# Mutating a minibinder against peptide deformylase

The target is bacterial peptide deformylase: MILRIRALGDPVLREPARPVTEFGPSLRTLFDDMVETMVAAPGVGLAAPQVGLSLRLFVFDDGETGPMFMANPELLEPVGELLEDEGCLSIPGPYYPTPRHARVRCAGQDLEGEPYEMIGEGLLARIFQHETDHLDGMLYIDRLDEEGRRDVMAQLRRIEMGLSEPGRTAPEETEPEETEPEETTKD

The starting minibinder: SKYNRPIEEAKEKVDSLSIEELREIVENKKFEPYEEWLERLKDSRFKSPLMQKIKFRGYARLRLKELEQ

A model of the two together, with the target as the first chain:
């Protein structure tokens, strides 16, 4: 089942999530629904608070074996730095360079409650840090400076209003063919 | 956008694949038409080729589930 992704402003995104203590059939159903939701969005990671559940779990795709489940994650041994564009399904549209560690070890539990760990590097390191932040009520905009937050909010506002932008009736002057180097919207 | 456009453009191609072809993609096996699409993706100016690969396989997985039901 496709679950409703909660957007910026929903209080559930700002609450600390509770530990997962039950590892039964309902958790497998939640995993399947979250994976379907993540894939349909489309995304590469999805945390339970983003679907309205204050639980310490997320789903992700590692690029190798396919969708996976992580409960009660702990990030260990952070190394190095990355600064690459990051986006969020709960802040639909904007991307902004977001500082992360280049490598982390993510330790937690699988669907059966069995301990397991993964080393994340590059994109996977970003996914682990991004999804774990959600479980602490943090969004990637919290890691940006004032300019970055302002930029993301301006992008989001334009996307939400972009189809009704004041200059749309005279778009010749406002088309971004030469004004800014970056692409302005999702196409 | 540039992060979703590649998968949006590939959907029609994926929708034409057989169950067997979709399984090869989902299982990350060698599949000539898929490998050609991946090579074209690397030559494009799209952001994050790994992210695009993940999204493409995700869509193939949804399509496979649809056909098997």
């Amino acid at each position: 089942m496709i679950l409703r992704i909660r957007a910026l402003g929903d209080p559930v995104l700002r609450e600390p999530a509770r530990p997962v203590t039950e590892f039964g059939p309902s958790l497998r159903t939640l995993f399947d629904d979250m994976v379907e939701t993540m894939v349909a969005a489309p995304g590469v990671g999805l945390a339970a608070p983003q679907v309205g559940l204050s639980l310490r779990l997320f789903v992700f795709d590692d690029g190798e074996t396919g969708p996976m489940f992580m409960a009660n994650p702990e990030l260990l041994e952070p190394v190095g730095e990355l600064l690459e564009d990051e986006g969020c399904l709960s802040i639909p549209g904007p991307y902004y360079p977001t500082p992360r560690h280049a490598r982390v070890r993510c330790a937690g539990q699988d669907l059966e409650g069995e301990p397991y760990e993964m080393i994340g590097e590059g994109l996977l390191a970003r996914i682990f840090q991004h999804e774990t932040d959600h479980l602490d009520g943090m969004l990637y905009i919290d890691r940006l400076d004032e300019e970055g937050r302002r930029d993301v909010m301006a992008q989001l506002r334009r996307i939400e209003m972009g189809l009704s932008e004041p200059g749309r009736t005279a778009p010749e002057e406002t088309e971004p063919e030469e004004t800014e180097p970056e692409e302005t919207t999702k196409d | 956008s540039k992060y979703n456009r590649p998968i949006e453009e590939a959907k029609e191609k994926v929708d034409s694949l057989s169950i067997e072809e979709l399984r090869e993609i989902v299982e990350n096996k060698k599949f000539e038409p898929y490998e050609e699409w991946l090579e074209r993706l690397k030559d494009s100016r799209f952001k994050s080729p790994l992210m695009q690969k993940i999204k493409f396989r995700g869509y193939a997985r949804l399509r496979l589930k649809e056909l098997e039901q």

Every structure and binding outcome here is predicted by a model, not measured in an experiment.

## Candidate 1: R5->E and L50->E

I'd call R5->E with L50->E a predicted winner over the starting design. Position 5, in the binder's first helix, makes no lasting target contact either way. Position 50, in its fourth helix, rests against target L123 as leucine or glutamate. The binder shifts, bringing its I7 onto target P42 and letting its K29 hydrogen-bond to the backbone of target G63, which may explain the gain. This becomes the running best.

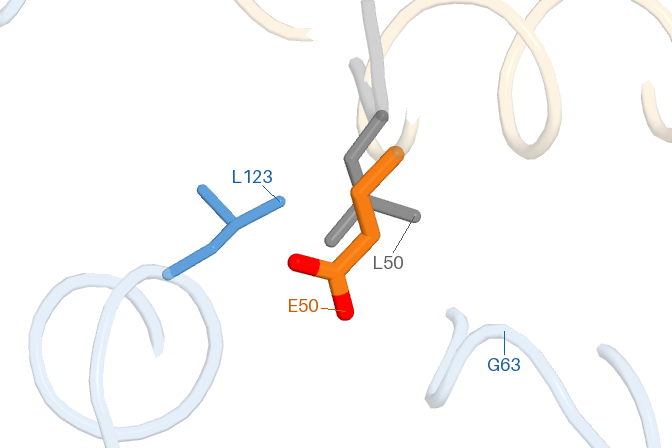
L50->E near target G63 and L123, with the old side chain gray, the new one orange and target residues blue. Only one of the repeated predictions is pictured each time, with dashes for its possible hydrogen bonds; the description keeps to bonds found in a majority of the models.

## Candidate 2: M51->E and K55->F

With M51->E and K55->F in the fourth helix, the model has the target engaged far better than by the running best. Binder E51 keeps methionine's contact with target L123, adds V44 and forms a salt bridge with R126. Lysine 55 lay along target P42, G43 and V44, whereas phenylalanine meets only P42, a ring well suited to aromatic packing. The repositioned binder also sets its K29 against target E64. Either mutation could drive the gain, and both carry forward.

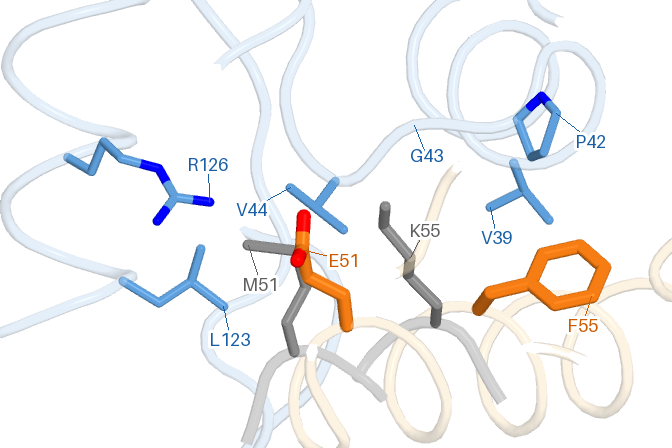
M51->E and K55->F with target P42, V44, L123 and R126.

## Candidate 3: K11->H and E51->Q

Once K11->H and E51->Q are made, the predicted interaction is undermined. Glutamine resembles glutamate without the charge, and it keeps target L123 while losing V44 and the R126 salt bridge. In the first helix, H11 gives up lysine's faint touch on target A40, and binder K29 comes away from target G63 and E64. The missing charge is a plausible cause, though it is not tested alone. Neither mutation stays.

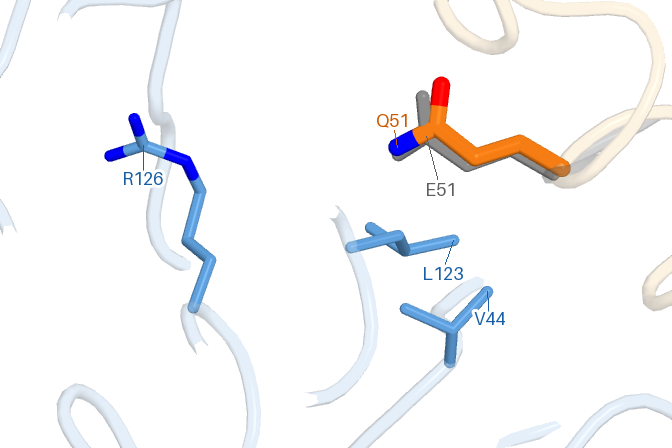
E51->Q with target V44, L123 and R126.

## Candidate 4: R45->Y

When R45->Y is introduced into the running best, predicted binding declines. This loop arginine hydrogen-bonds to target Y95 and the backbone of P42, and lies against Y95 and E182. Tyrosine instead bonds through its own backbone to target Y95 and K186, also leaning on the latter. Contact with the target's tail seems a poor trade for arginine's side-chain hydrogen bonds, so R45 stays.

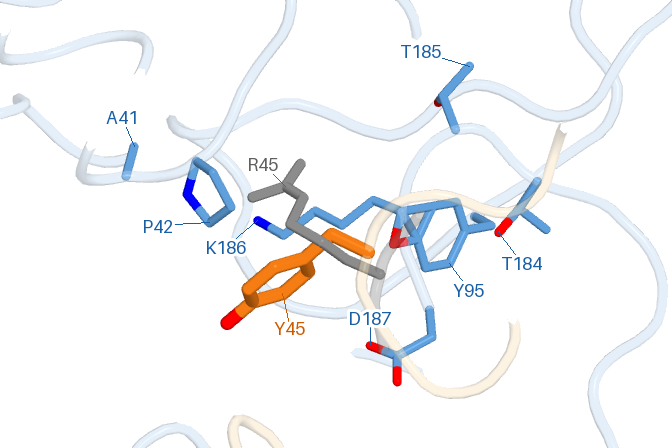
R45->Y with target P42, Y95 and K186.

## Candidate 5: S1->E and E51->I

From what the model says, S1->E with E51->I likely diminishes binding. The binder's first residue loses only a glancing contact with target E165. Isoleucine 51 still meets target V44 and L123 but cannot pair with R126, suggesting that hydrophobic contact alone does not replace glutamate. The running best is unchanged.

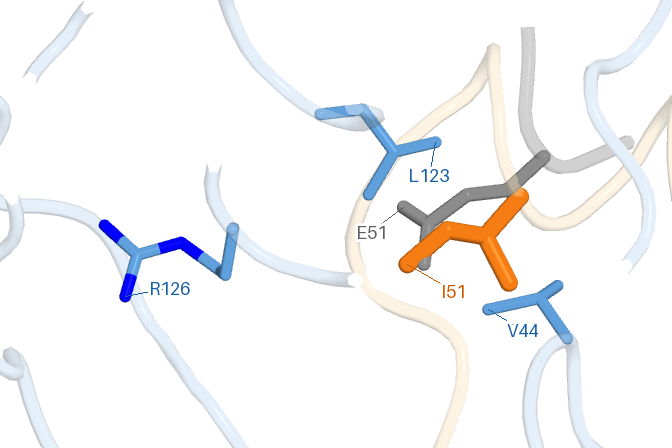
E51->I with target V44, L123 and R126.

## Candidate 6: I7->L and L62->H

I'd call I7->L with L62->H a loser by a wide predicted margin. Binder position 7 still touches target P42. In the fourth helix, the more polar histidine keeps target V39 but loses leucine's contact with E36. As the binder moves, its K29 leaves target G63 and E64 and its R45 stops resting on target Y95, although its R57 gains a hydrogen bond to the G63 backbone. I suspect the histidine, but cannot separate the two mutations. Both are dropped.

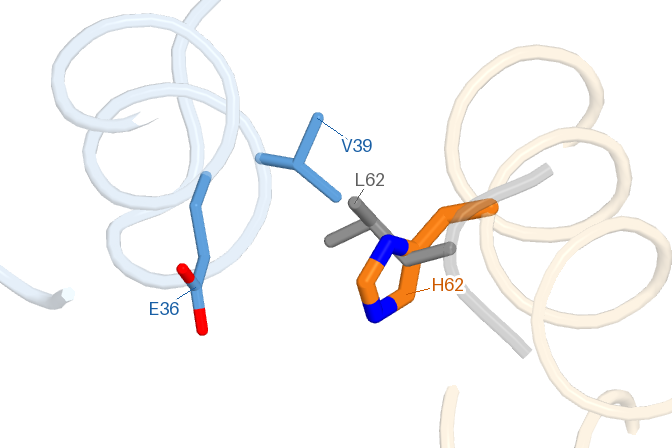
L62->H with target E36 and V39.

## Candidate 7: F55->N

With F55->N in place, the modelled hold on the target is far worse than the running best's. Asparagine still reaches target P42, and binder Y59 moves onto that proline too, while binder R45 loses its packing against target Y95. A small polar amide probably covers proline less well than a broad aromatic ring. This lone mutation makes a direct case for F55, which stays.

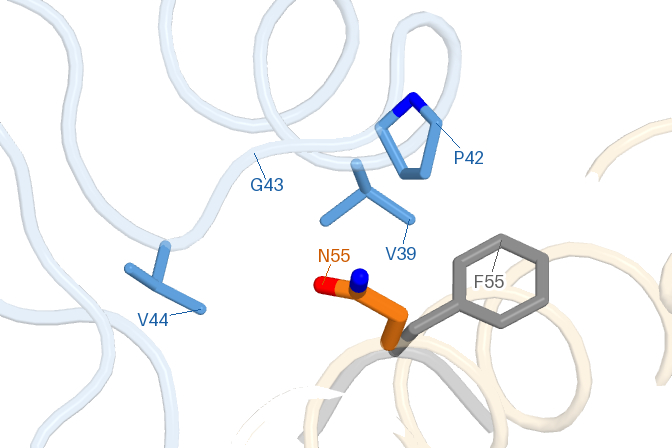
F55->N with target V39, P42, G43 and V44.

## Candidate 8: D43->I and E51->F

Once D43->I and E51->F are made, the computed interaction is severely undermined. Position 43, in the binder's third helix, has no stable target partner before or after. Phenylalanine 51 retains target V44 and L123 but forfeits the R126 salt bridge. Added bulk, lost charge or an indirect effect of I43 could each contribute. Neither mutation is kept.

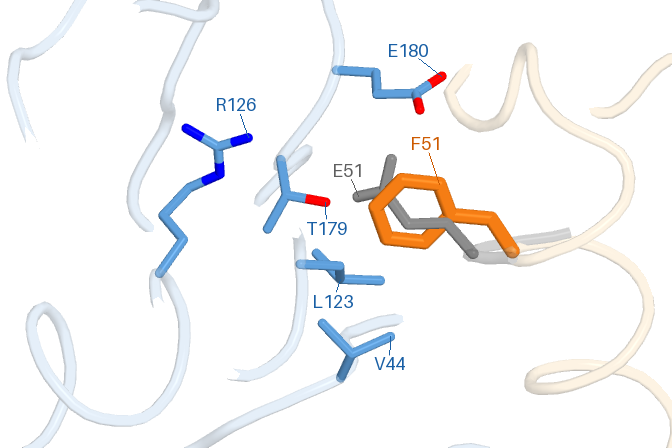
E51->F with target V44, L123 and R126.

## Candidate 9: D43->Y and R57->N

When D43->Y and R57->N enter the running best, predicted binding declines sharply. Position 43 again finds no lasting contact. In the fourth helix, R57 hydrogen-bonds to the backbone of target E64, which asparagine appears too short to reach. Binder K29 picks up a bond to that backbone, while binder R61 loses its salt bridge with target D61. Losing arginine's reach may matter, though Y43 cannot be cleared. Both mutations are discarded.

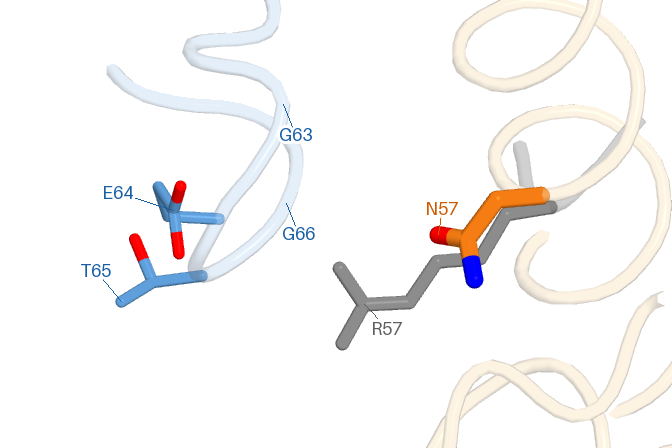
R57->N with target G63, E64, T65 and G66.

## Candidate 10: F46->L

According to the model, F46->L likely enhances binding. This binder loop position sits against target P42 with either side chain, so the contacts do not explain the gain. The binder does shift, and perhaps the smaller leucine lets it settle more comfortably. L46 joins the running best.

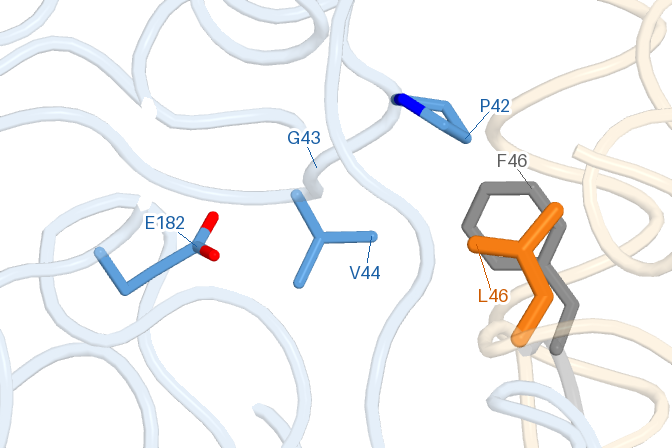
F46->L with target P42, G43, V44 and E182.

## Candidate 11: Y3->F

I'd call Y3->F neutral for predicted binding. In the running best, this first-helix tyrosine has no persistent target contact, and phenylalanine only grazes target Y95. The hydroxyl group appears to contribute little. With nothing gained, Y3 stays.

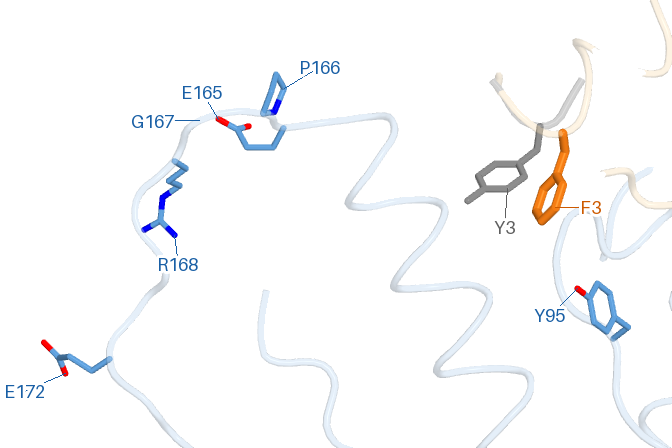
Y3->F with target Y95, E165 and P166.

## Candidate 12: Y3->E and I54->V

With Y3->E and I54->V in place, the target is predicted to be engaged less well than by the running best. Position 3 still lacks a steady partner. In the fourth helix, I54 spans target V44, D61 and G63, while valine, one carbon smaller, loses G63. Looser packing is the likelier explanation, although the new charge at position 3 could contribute. Neither carries forward.

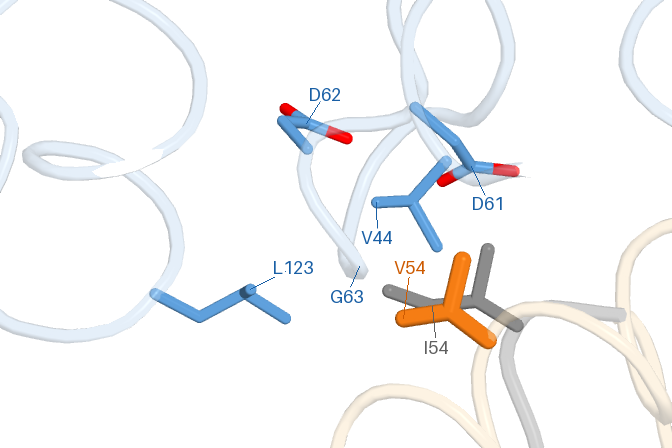
I54->V with target V44, D61 and G63.

## Candidate 13: S1->T and R61->M

Once S1->T and R61->M are made, the modelled interaction is roughly preserved. Neither residue at position 1 holds onto the target. In the fourth helix, methionine keeps arginine's contact with target P67 but loses the salt bridge to target D61. Meanwhile, binder K29 and R45 gain hydrogen bonds to the target backbone at E64 and A41, respectively. The bridge may be dispensable, or these bonds may compensate. The running best stands.

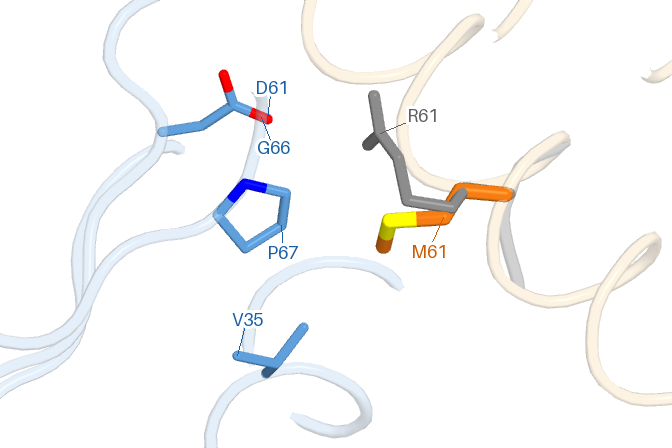
R61->M with target D61, G66 and P67.

## Candidate 14: E51->D and Y59->F

When E51->D and Y59->F are introduced, predicted binding falls steeply. Fourth-helix position 59 touches target V39 with or without its hydroxyl. In the current running best, E51 lies against target V44 and L123, though its R126 salt bridge no longer shows. Aspartate keeps the charge but is a carbon shorter and hardly reaches either residue. That suggests length matters at 51, although F59 may share the blame. Both are dropped.

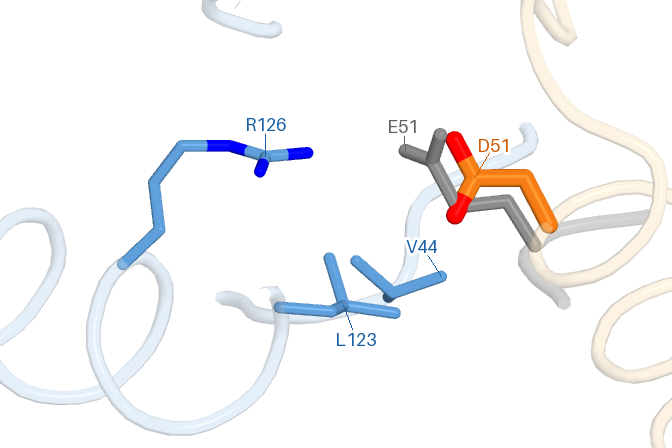
E51->D with target V44, L123 and R126.

## Candidate 15: I7->A and K29->R

From what the model says, I7->A with K29->R likely has little effect on binding. Alanine 7 still meets target P42. In a binder loop, R29 keeps lysine's hydrogen bond to the target G63 backbone and salt bridge with E64, adding a bond to the E64 backbone. Binder R45 gains target L89, while binder L62 loses target E36. These changes may cancel out, and neither mutation is adopted.

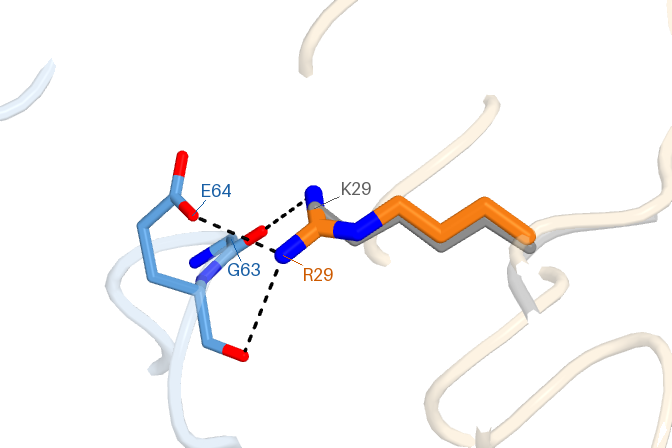
K29->R with target G63 and E64.

## The overall best design

Candidate 10 is the overall best, carrying R5->E, F46->L, L50->E, M51->E and K55->F. It is predicted to bind far better than the start, and the model is confident in its interface.

Its sequence: SKYNEPIEEAKEKVDSLSIEELREIVENKKFEPYEEWLERLKDSRLKSPEEQKIFFRGYARLRLKELEQ

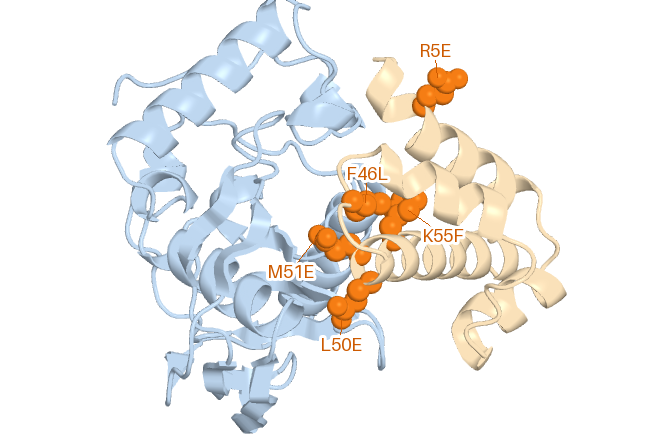
The final complex, with the target pale blue, the binder pale orange and side chains that differ from the start as orange spheres.

## What this target wants from a binder

The predictions favor an interface built on the binder's fourth helix. They prefer an aromatic F55 against target P42, and a glutamate at 51, long enough to reach target V44 and L123 and charged to suit nearby R126. They also favor isoleucine at 54 across target V44, D61 and G63, a long hydrogen-bond donor at 57 for the target E64 backbone, and leucine at 62 against target E36 and V39.

Binder loops supply the rest, with R45 at target P42 and Y95, leucine rather than phenylalanine at 46, and a positive side chain at 29 facing target G63 and E64. The preferences at 45, 46 and 55 rest on single mutations, while the others are inferred from pairs.

For predicted binding, avoid a small polar residue at 55, tyrosine at 45, histidine at 62, shorter side chains at 51, 54 or 57, and an uncharged residue at 51. The model is more forgiving at binder positions 1, 3, 7 and 61, where threonine, phenylalanine, alanine and methionine, respectively, appear in candidates that hold roughly level.